Side-chain changes in a minibinder against a DUF4142 protein

The target is a DUF4142 domain-containing protein from an Anaerolineae bacterium.

Target sequence: MPTLSTYLVLLRRISKLRRRHLLTTCLLLCLTLLAGCANQPAAATPTPSPFPTFDLSELPPPGGETPPEPIAPPDVQAYLAEVASYASPSIIAAAPEFSVERLDGIVATLEAVSVPPEMIPAHETLLKGFRTIVEGRRIHVENIGDGAQQAEARSLTDFGQLLLQEHVQIVNAYLAALGATPVP

Starting binder sequence: RRLRRQLRWLMRLFRRAFRQFIRRRRRARRRAQRAGRPSGAQRQRLAREQEEEQRGFFRAFFRLMRMLLRS

Structure prediction before any mutation:
């Protein structure tokens, strides 16, 4: 009959093992996902012979000679103009090296921006990016001699920079969807 | 819902960040190798530094997750 002590030791051991296995499994899954992106696209097929037949060119469609331009709503245009100076490639590249004071100012400014409903996910991502960089910069300047804190700070600023790039991707996906809208 | 969308987004961010972390570590290793062939003691120091950087990466990711859950 196992004693209570033996049972507690077994439970503790099983719990420890599961955490280690979960960490190892998570790491392996992440590495496998990274390896899976090595595939290259196939080469383009050469066009064999040009035969320009204009059979499908019935009379040009009347009144459709100019396709509709992809235009964001005015409130979205105003939003994009307002945040443009914080989302430029040069700002995104330099942001990990900004002072804590400058980054706090940027966050405060962005918190005051009037955000259209369509842009809320993009704006939240932009804010998270700068807030993450501020946190990393704060750790860096407060813990100069601490290698573990510096390693954490470097990765935090990397995460924040990726979030700034993600904001650009969210905005560009929105604009592309507007341009891809079918028009008769 | 909202939590599932956040987790999917975090996993995408993690994959991108991990690729960049691996590239950064490769560059750091190449810089150390240009300084000459490392001794046994230098090799141990470089291994400890690599483990510290990797631990820092995961701590940063978990800090980011906690920041999101607190909001």
């Amino acid at each position: 009959m196992p004693t209570l002590s033996t049972y507690l030791v077994l439970l503790r051991r099983i719990s420890k093992l599961r955490r280690r296995h979960l960490l190892t499994t998570c790491l392996l899954l992440c590495l496998t996902l990274l390896a899976g992106c090595a595939n290259q696209p196939a080469a383009a097929t050469p066009t064999p012979s040009p035969f320009p037949t204009f059979d499908l060119s019935e009379l040009p469609p009347p009144g459709g000679e100019t396709p509709p331009e992809p235009i964001a709503p005015p409130d979205v245009q105003a939003y994009l103009a307002e945040v443009a100076s914080y989302a430029s490639p040069s700002i995104i590249a330099a942001a990990p090296e900004f002072s804590v004071e400058r980054l706090d100012g940027i966050v405060a400014t962005l918190e005051a921006v009037s955000v259209p409903p369509e842009m809320i996910p993009a704006h939240e991502t932009l804010l998270k990016g700068f807030r993450t960089i501020v946190e990393g910069r704060r750790i860096h300047v407060e813990n100069i001699g601490d290698g573990a804190q510096q390693a954490e700070a470097r990765s935090l600023t990397d995460f924040g920079q990726l979030l700034l790039q993600e904001h650009v991707q969210i905005v560009n996906a929105y604009l592309a969807a507007l341009g891809a809208t079918p028009v008769p | 819902r909202r939590l599932r969308r956040q987790l999917r987004w975090l996993m995408r961010l993690f994959r991108r960040a991990f690729r960049q972390f691996i590239r950064r570590r490769r560059r750091a290793r190449r810089r150390a190798q240009r300084a000459g062939r490392p001794s046994g003691a230098q090799r141990q120091r470089l291994a400890r530094e690599q483990e510290e950087e990797q631990r820092g990466f995961f701590r940063a990711f978990f800090r980011l997750m906690r920041m999101l859950l607190r909001s």

All structures and outcomes described here are computed predictions, and real binding may differ.

1. The first round changes the binder's Arg16 to Gln and Arg37 to Leu. Arg16, on helix 1, lies against target Leu162 and forms a salt bridge with Glu166, while Arg37, in a loop, makes no lasting contact. The variant is predicted to bind worse, so the starting design remains the running best. Gln16 still meets Leu162, but a neutral amide cannot keep the salt bridge, which is the likely cost.

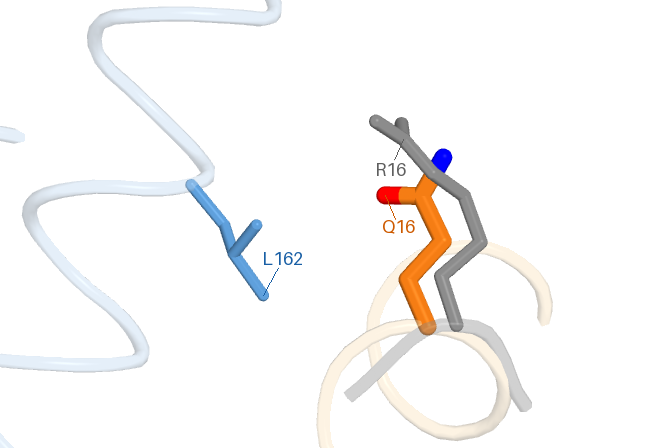
Arg16 to Gln beside target Leu162, with the old side chain gray, the new one orange and the target blue. These views use one predicted model apiece and draw its polar contacts as dashes; the text goes by what most predictions agree on, which may be fewer bonds.

2. On binder helix 2, Phe57 and Arg63 both change to Leu. Phe57 rests on target Ser155 and Phe159; Arg63 lies along target Glu135, Ile139 and Leu156 and pairs with the charges of Glu135 and Glu152. The variant comes out far behind in the prediction. It cannot be placed reliably on the target, perhaps because an aromatic surface and the salt bridges disappear together.

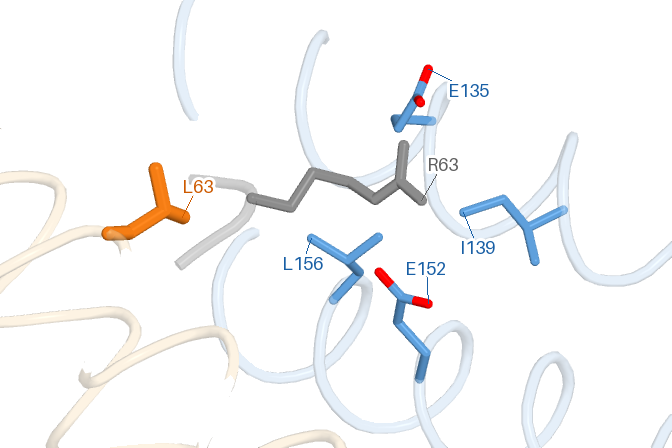
Arg63 to Leu, laid onto the earlier pose, with target Glu135, Ile139, Glu152 and Leu156.

3. The binder's Phe18, which contacts target Leu34, changes to Pro, and Phe57, against target Ser155 and Phe159, to Arg. The pair is predicted to impair binding severely. The binder shifts, Pro18 has no stable partner, and Arg57 only grazes Ser155. Proline may distort helix 1, and a charged side chain probably substitutes poorly for a ring beside Phe159.

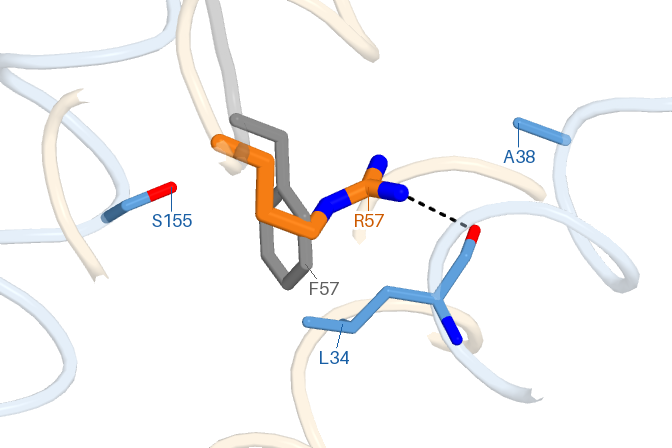
Phe57 to Arg, with target Leu34, Ala38 and Ser155.

4. This round changes Phe62 to Glu and Leu68 to Val on binder helix 2. Phe62 has no consistent contact, whereas Leu68 leans on target Lys128. The variant is predicted to bind better and becomes the running best, carrying both changes forward. In the shifted pose, Glu62 also lacks a regular partner and Val68 only brushes Lys128. These contacts do not explain the gain.

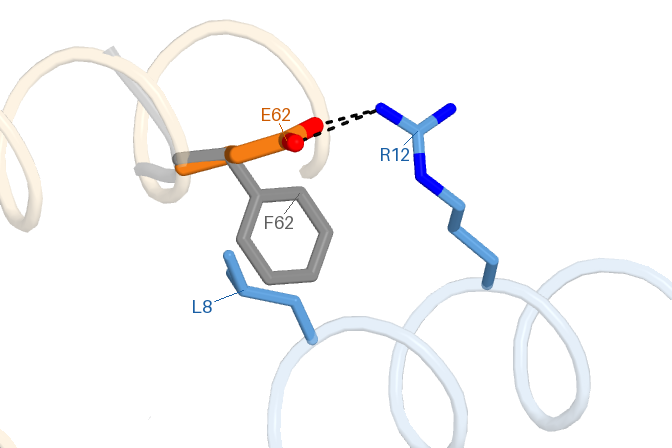
Phe62 to Glu, with target Leu8 and Arg12.

5. On binder helix 1, Arg5 changes to Tyr and Ala28 to Gln; neither original residue engages the target steadily. The result is inferior by the score and is set aside. The new side chains are equally unengaged, but the binder moves, its Arg15 reaching target Leu34 and its Phe57 leaving target Ser155. The effect appears indirect.

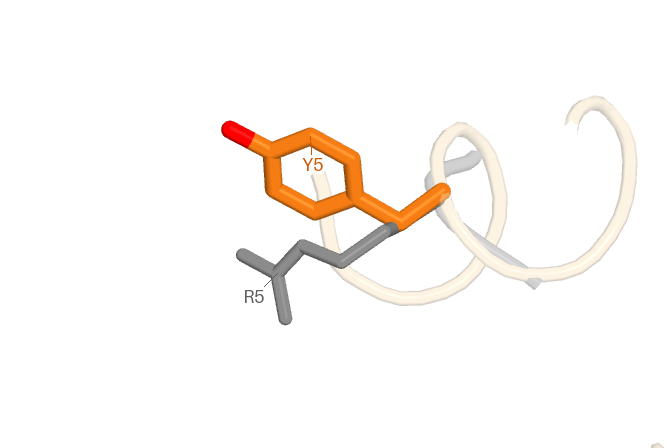
Arg5 to Tyr, with no target residue near enough to draw.

6. Ala28 to Gln, at a binder position without stable contacts, is now paired with Gly56 to Ala on helix 2. Gly56 skims target Ala151, Glu152 and Ser155. The combination is predicted to be very harmful. Ala56 presses on Ala151 and Glu152, and binder Glu52 loses target Gly147 and Ala148, including a backbone hydrogen bond, although contacts form elsewhere. The added methyl group may wedge apart closely set helices.

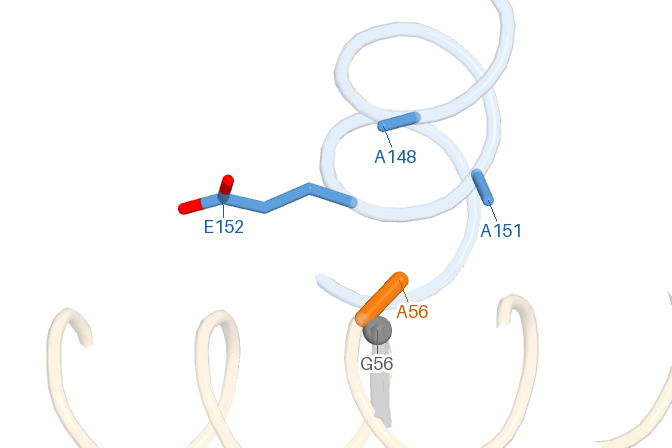
Gly56 to Ala, with target Ala148, Ala151 and Glu152.

7. The binder's Arg5 changes to Tyr and Gln20 to Ile. Arg5 has no regular partner, and Gln20, on helix 1, lightly touches target Leu162. This variant comes out behind the running best in the prediction. The pose shifts, Ile20 settles against Leu162, and binder Leu13 gains target Phe159. The added hydrophobic contacts leave the setback unexplained.

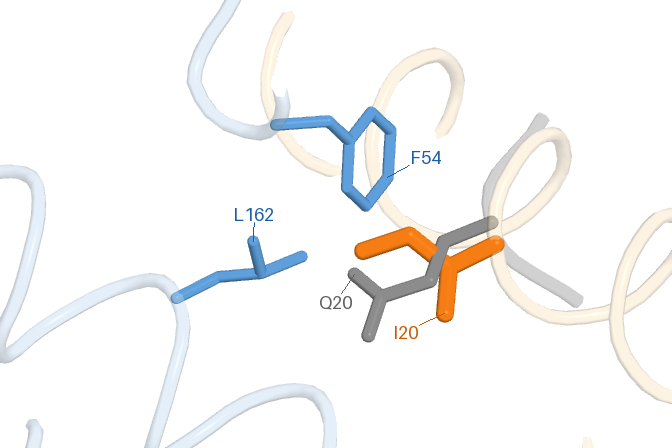
Gln20 to Ile, with target Phe54 and Leu162.

8. Gln20 to Ile is next combined with Gly56 to Ala. Both binder residues make only glancing contact, Gln20 with target Leu162 and Gly56 with Ala151, Glu152 and Ser155. The design is predicted to bind much worse. Ile20 sits against Leu162 and Ala56 against Ala151 and Glu152, yet the binder's Glu52, Phe57 and Ala60 lose target Gly147, Ser155 and Glu152, respectively. Crowding at position 56 again seems plausible.

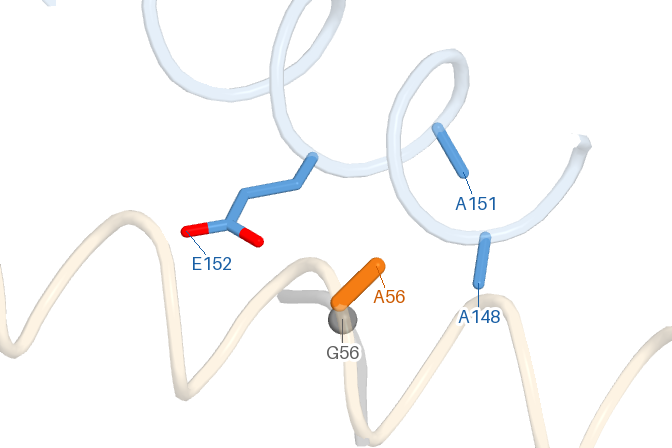
Gly56 to Ala, beside target Ala148, Ala151 and Glu152.

9. On binder helix 2, Glu52 changes to Ala and Leu64 to Met. Glu52 lies over target Gly147 and Ala148, hydrogen bonding to the latter's backbone, and Leu64 contacts target Thr132 and Phe159. Together the changes are predicted to impair binding. Ala52 merely grazes target Ala151, Met64 keeps only Thr132, and binder Glu53 loses its salt bridge to target Arg154 as the pose shifts. Either change could loosen the helix.

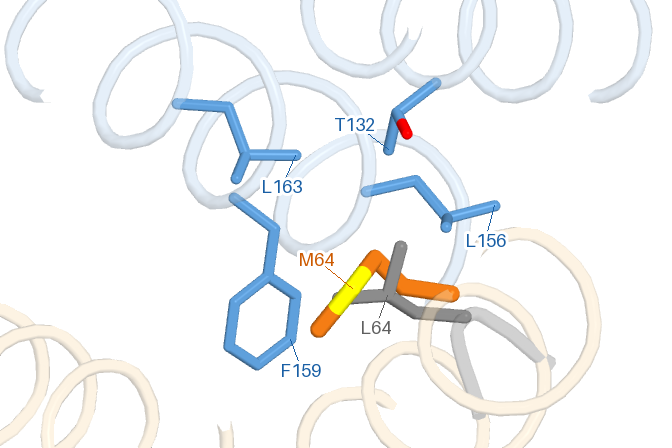
Leu64 to Met, with target Thr132, Leu156, Phe159 and Leu163.

10. This round changes the binder's Phe14 to Arg, Arg31 to Glu and Gly56 to Ala. In the running best, the first two lack persistent contacts, while Gly56 skims target Ala151, Glu152 and Ser155. The variant is inferior by the score. Arg14 and Glu31 find no partners, Ala56 bears on Ala151 and Glu152, and binder Glu52 again loses target Gly147 and Ala148. This recurring displacement points to Ala56, although it is never changed alone.

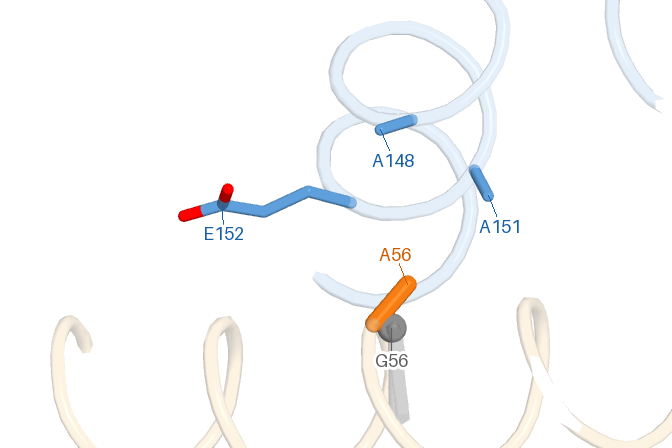
Gly56 to Ala, facing target Ala148, Ala151 and Glu152.

11. Binder helix 2 receives Gly56 to Tyr, Phe58 to Tyr and Val68 to Ala. Gly56 lies close to target Ala151, Glu152 and Ser155, Phe58 has no lasting contact, and Val68 brushes target Lys128. The prediction puts this design far behind. No dependable pose emerges; if alanine crowds position 56, tyrosine would presumably fit even less well.

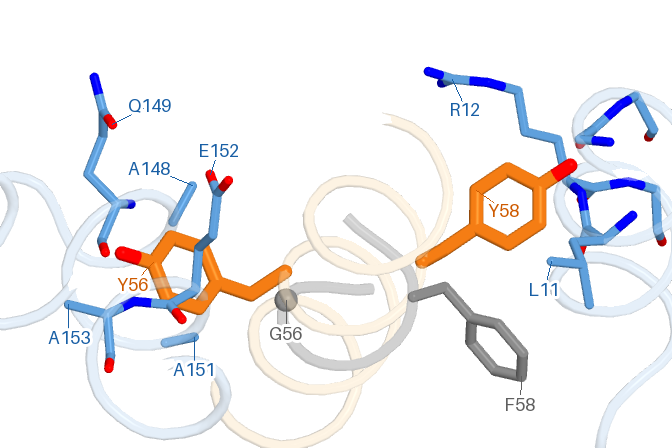
Gly56 to Tyr and Phe58 to Tyr, laid onto the earlier pose, with target residues including Leu8, Arg12, Ala151 and Glu152.

12. The binder's Ile22 changes to Leu, Arg63 to Glu and Leu69 to Ala. Only Arg63 engages the target consistently, touching Ile139 and Leu156 and bridging to Glu135 and Glu152. The set is predicted to be very harmful. The binder's position becomes uncertain, plausibly because the target's glutamates repel Glu63. Both replacements of Arg63 tried so far remove its positive charge, and both accompany large setbacks.

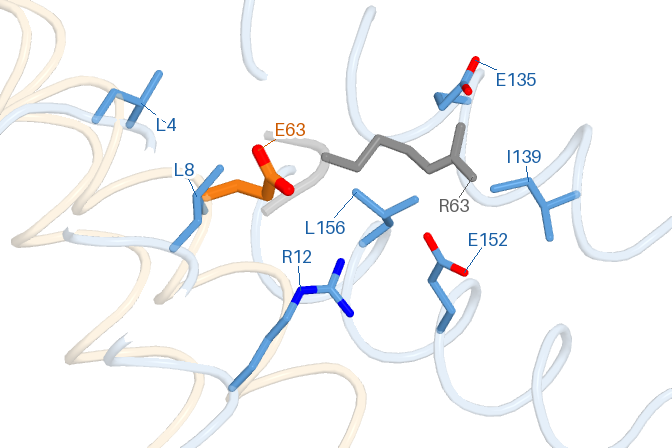
Arg63 to Glu, laid onto the earlier pose, with target residues including Glu135, Ile139, Glu152 and Leu156.

13. Here the binder's Leu13 changes to Ala, Ala60 to Pro and Leu69 to Ala. Leu13 contacts target Leu162 and Leu163, Ala60 nestles among target Glu152, Ser155, Leu156 and Phe159, and Leu69 has no stable partner. The variant is predicted to bind far worse. Without a trustworthy pose the cause is unclear, but proline probably disrupts helix 2 at the heart of the interface, while Ala13 offers less hydrophobic surface.

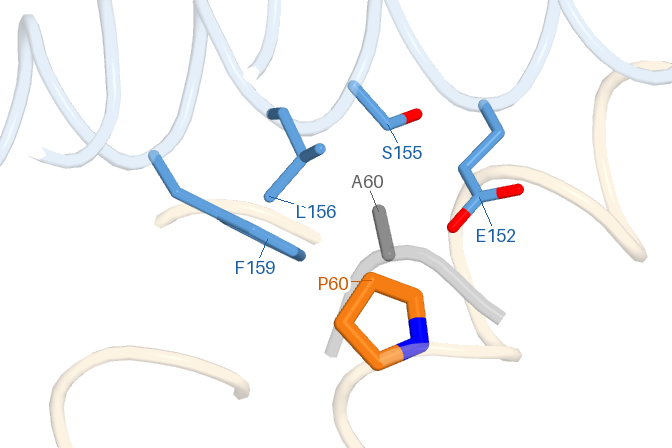
Ala60 to Pro, laid onto the earlier pose, with target Glu152, Ser155, Leu156 and Phe159.

14. On binder helix 2, Phe57 changes to Leu and Arg59 to His. Phe57 rests on target Ser155 and Phe159; Arg59 forms a salt bridge with target Glu152 and a hydrogen bond to the backbone of Ala148. The result is markedly inferior by the score. Leu57 keeps Phe159 and makes a backbone hydrogen bond to Ser155, while His59 touches Glu152 without either of arginine's polar bonds. Histidine is probably too short and too weakly charged, and the smaller leucine may contribute.

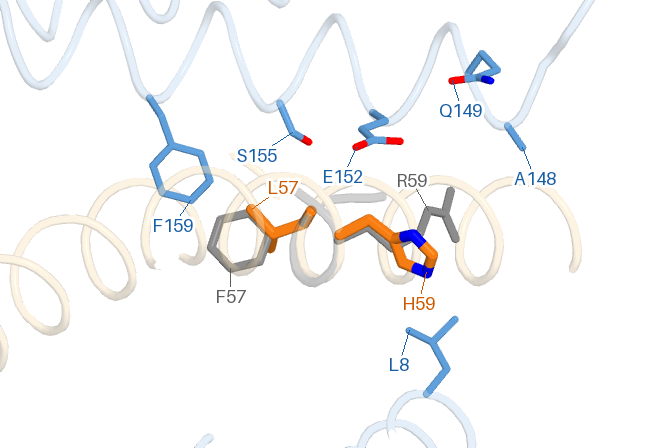
Phe57 to Leu and Arg59 to His, with target residues including Ala148, Glu152, Ser155 and Phe159.

15. On binder helix 1, Leu13 changes to Gln and Arg16 to Glu. Leu13 lies against target Leu162 and Leu163, and Arg16 hydrogen bonds to target Gln165 and pairs with Glu166. These changes are predicted to impair binding greatly. In the shifted pose, Gln13 retains only Leu163, and Glu16 meets Leu162 without those polar bonds. A polar group among leucines and an acid near Glu166 are both likely liabilities.

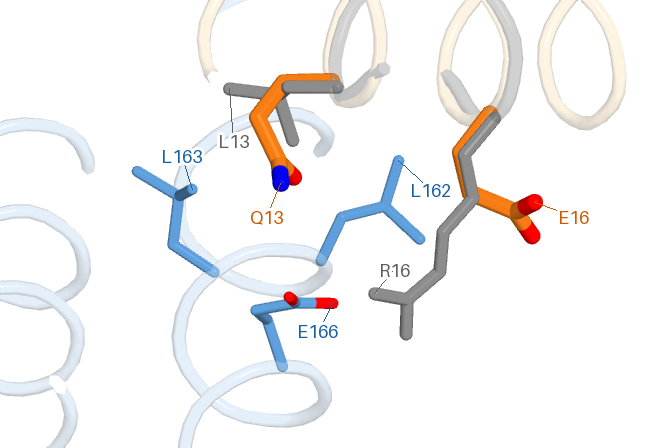
Leu13 to Gln and Arg16 to Glu, with target Leu162, Leu163 and Glu166.

16. The binder's Ala17 changes to Gly and Arg23 to Gln on helix 1, and Met67 to Ile on helix 2. Ala17 contacts target Phe159, Arg23 has no regular partner, and Met67 rests on target Arg131. The variant comes out ahead in the prediction and becomes the running best. Ile67 lies against target Thr132 and Glu135, Gly17 grazes Phe159 and Leu162, and Gln23 stays unengaged. The binder's Trp9 and Arg24 gain hydrogen bonds to target Glu166 and Ser155, respectively, although Arg24 also nears the target's like-charged Arg154. A closer fit may explain the gain, but no single change can be credited.

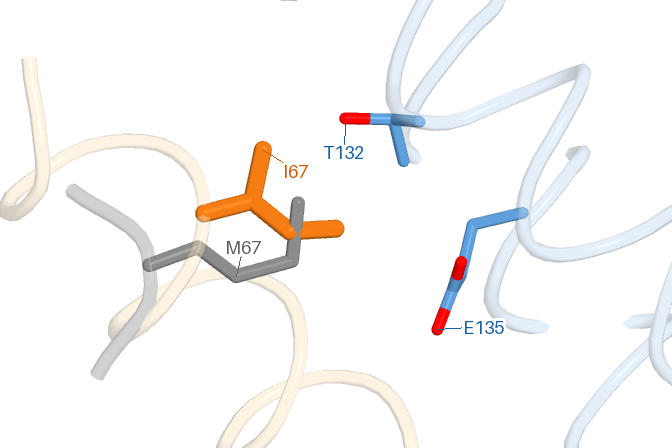
Met67 to Ile, with target Thr132 and Glu135.

The best design overall comes from round 16 and is predicted to bind better than the start, with a confidently modelled interface. It carries Ala17 to Gly, Arg23 to Gln, Phe62 to Glu, Met67 to Ile and Leu68 to Val.

Final binder sequence: RRLRRQLRWLMRLFRRGFRQFIQRRRRARRRAQRAGRPSGAQRQRLAREQEEEQRGFFRAFERLMRIVLRS

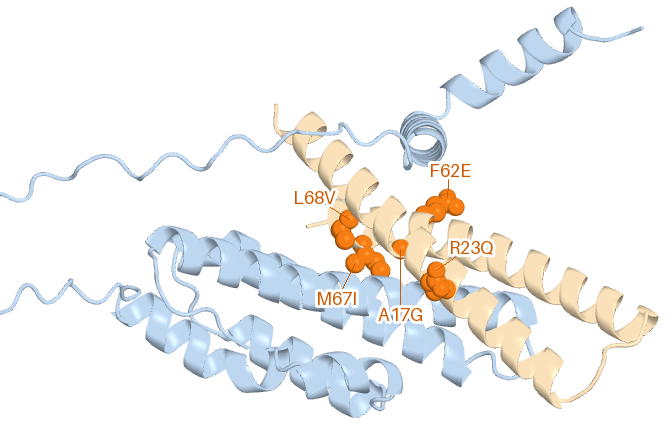
The final complex, with the target pale blue, the binder pale orange and side chains that differ from the start as orange spheres.

The predictions favor a binder that covers target Phe159, Leu162 and Leu163 with hydrophobic side chains, notably Leu13, an aromatic Phe57 and Leu64, supported by the untested Trp9 and Phe61. Around this core they favor arginines at binder positions 16, 59 and 63, facing target Glu166, Glu152 and Glu135, and a glutamate at 52 that reaches the backbone of target Ala148. Where the helices approach closely, they favor small binder residues, Gly56 and Ala60, and they accommodate Gly17 and a branched Ile67.

They disfavor bulk at position 56, proline within the helices, polar groups in the hydrophobic core, and loss or reversal of those arginine charges. Added contacts alone do not ensure better predicted binding. Because every round combines changes, each preference for an individual position remains an inference.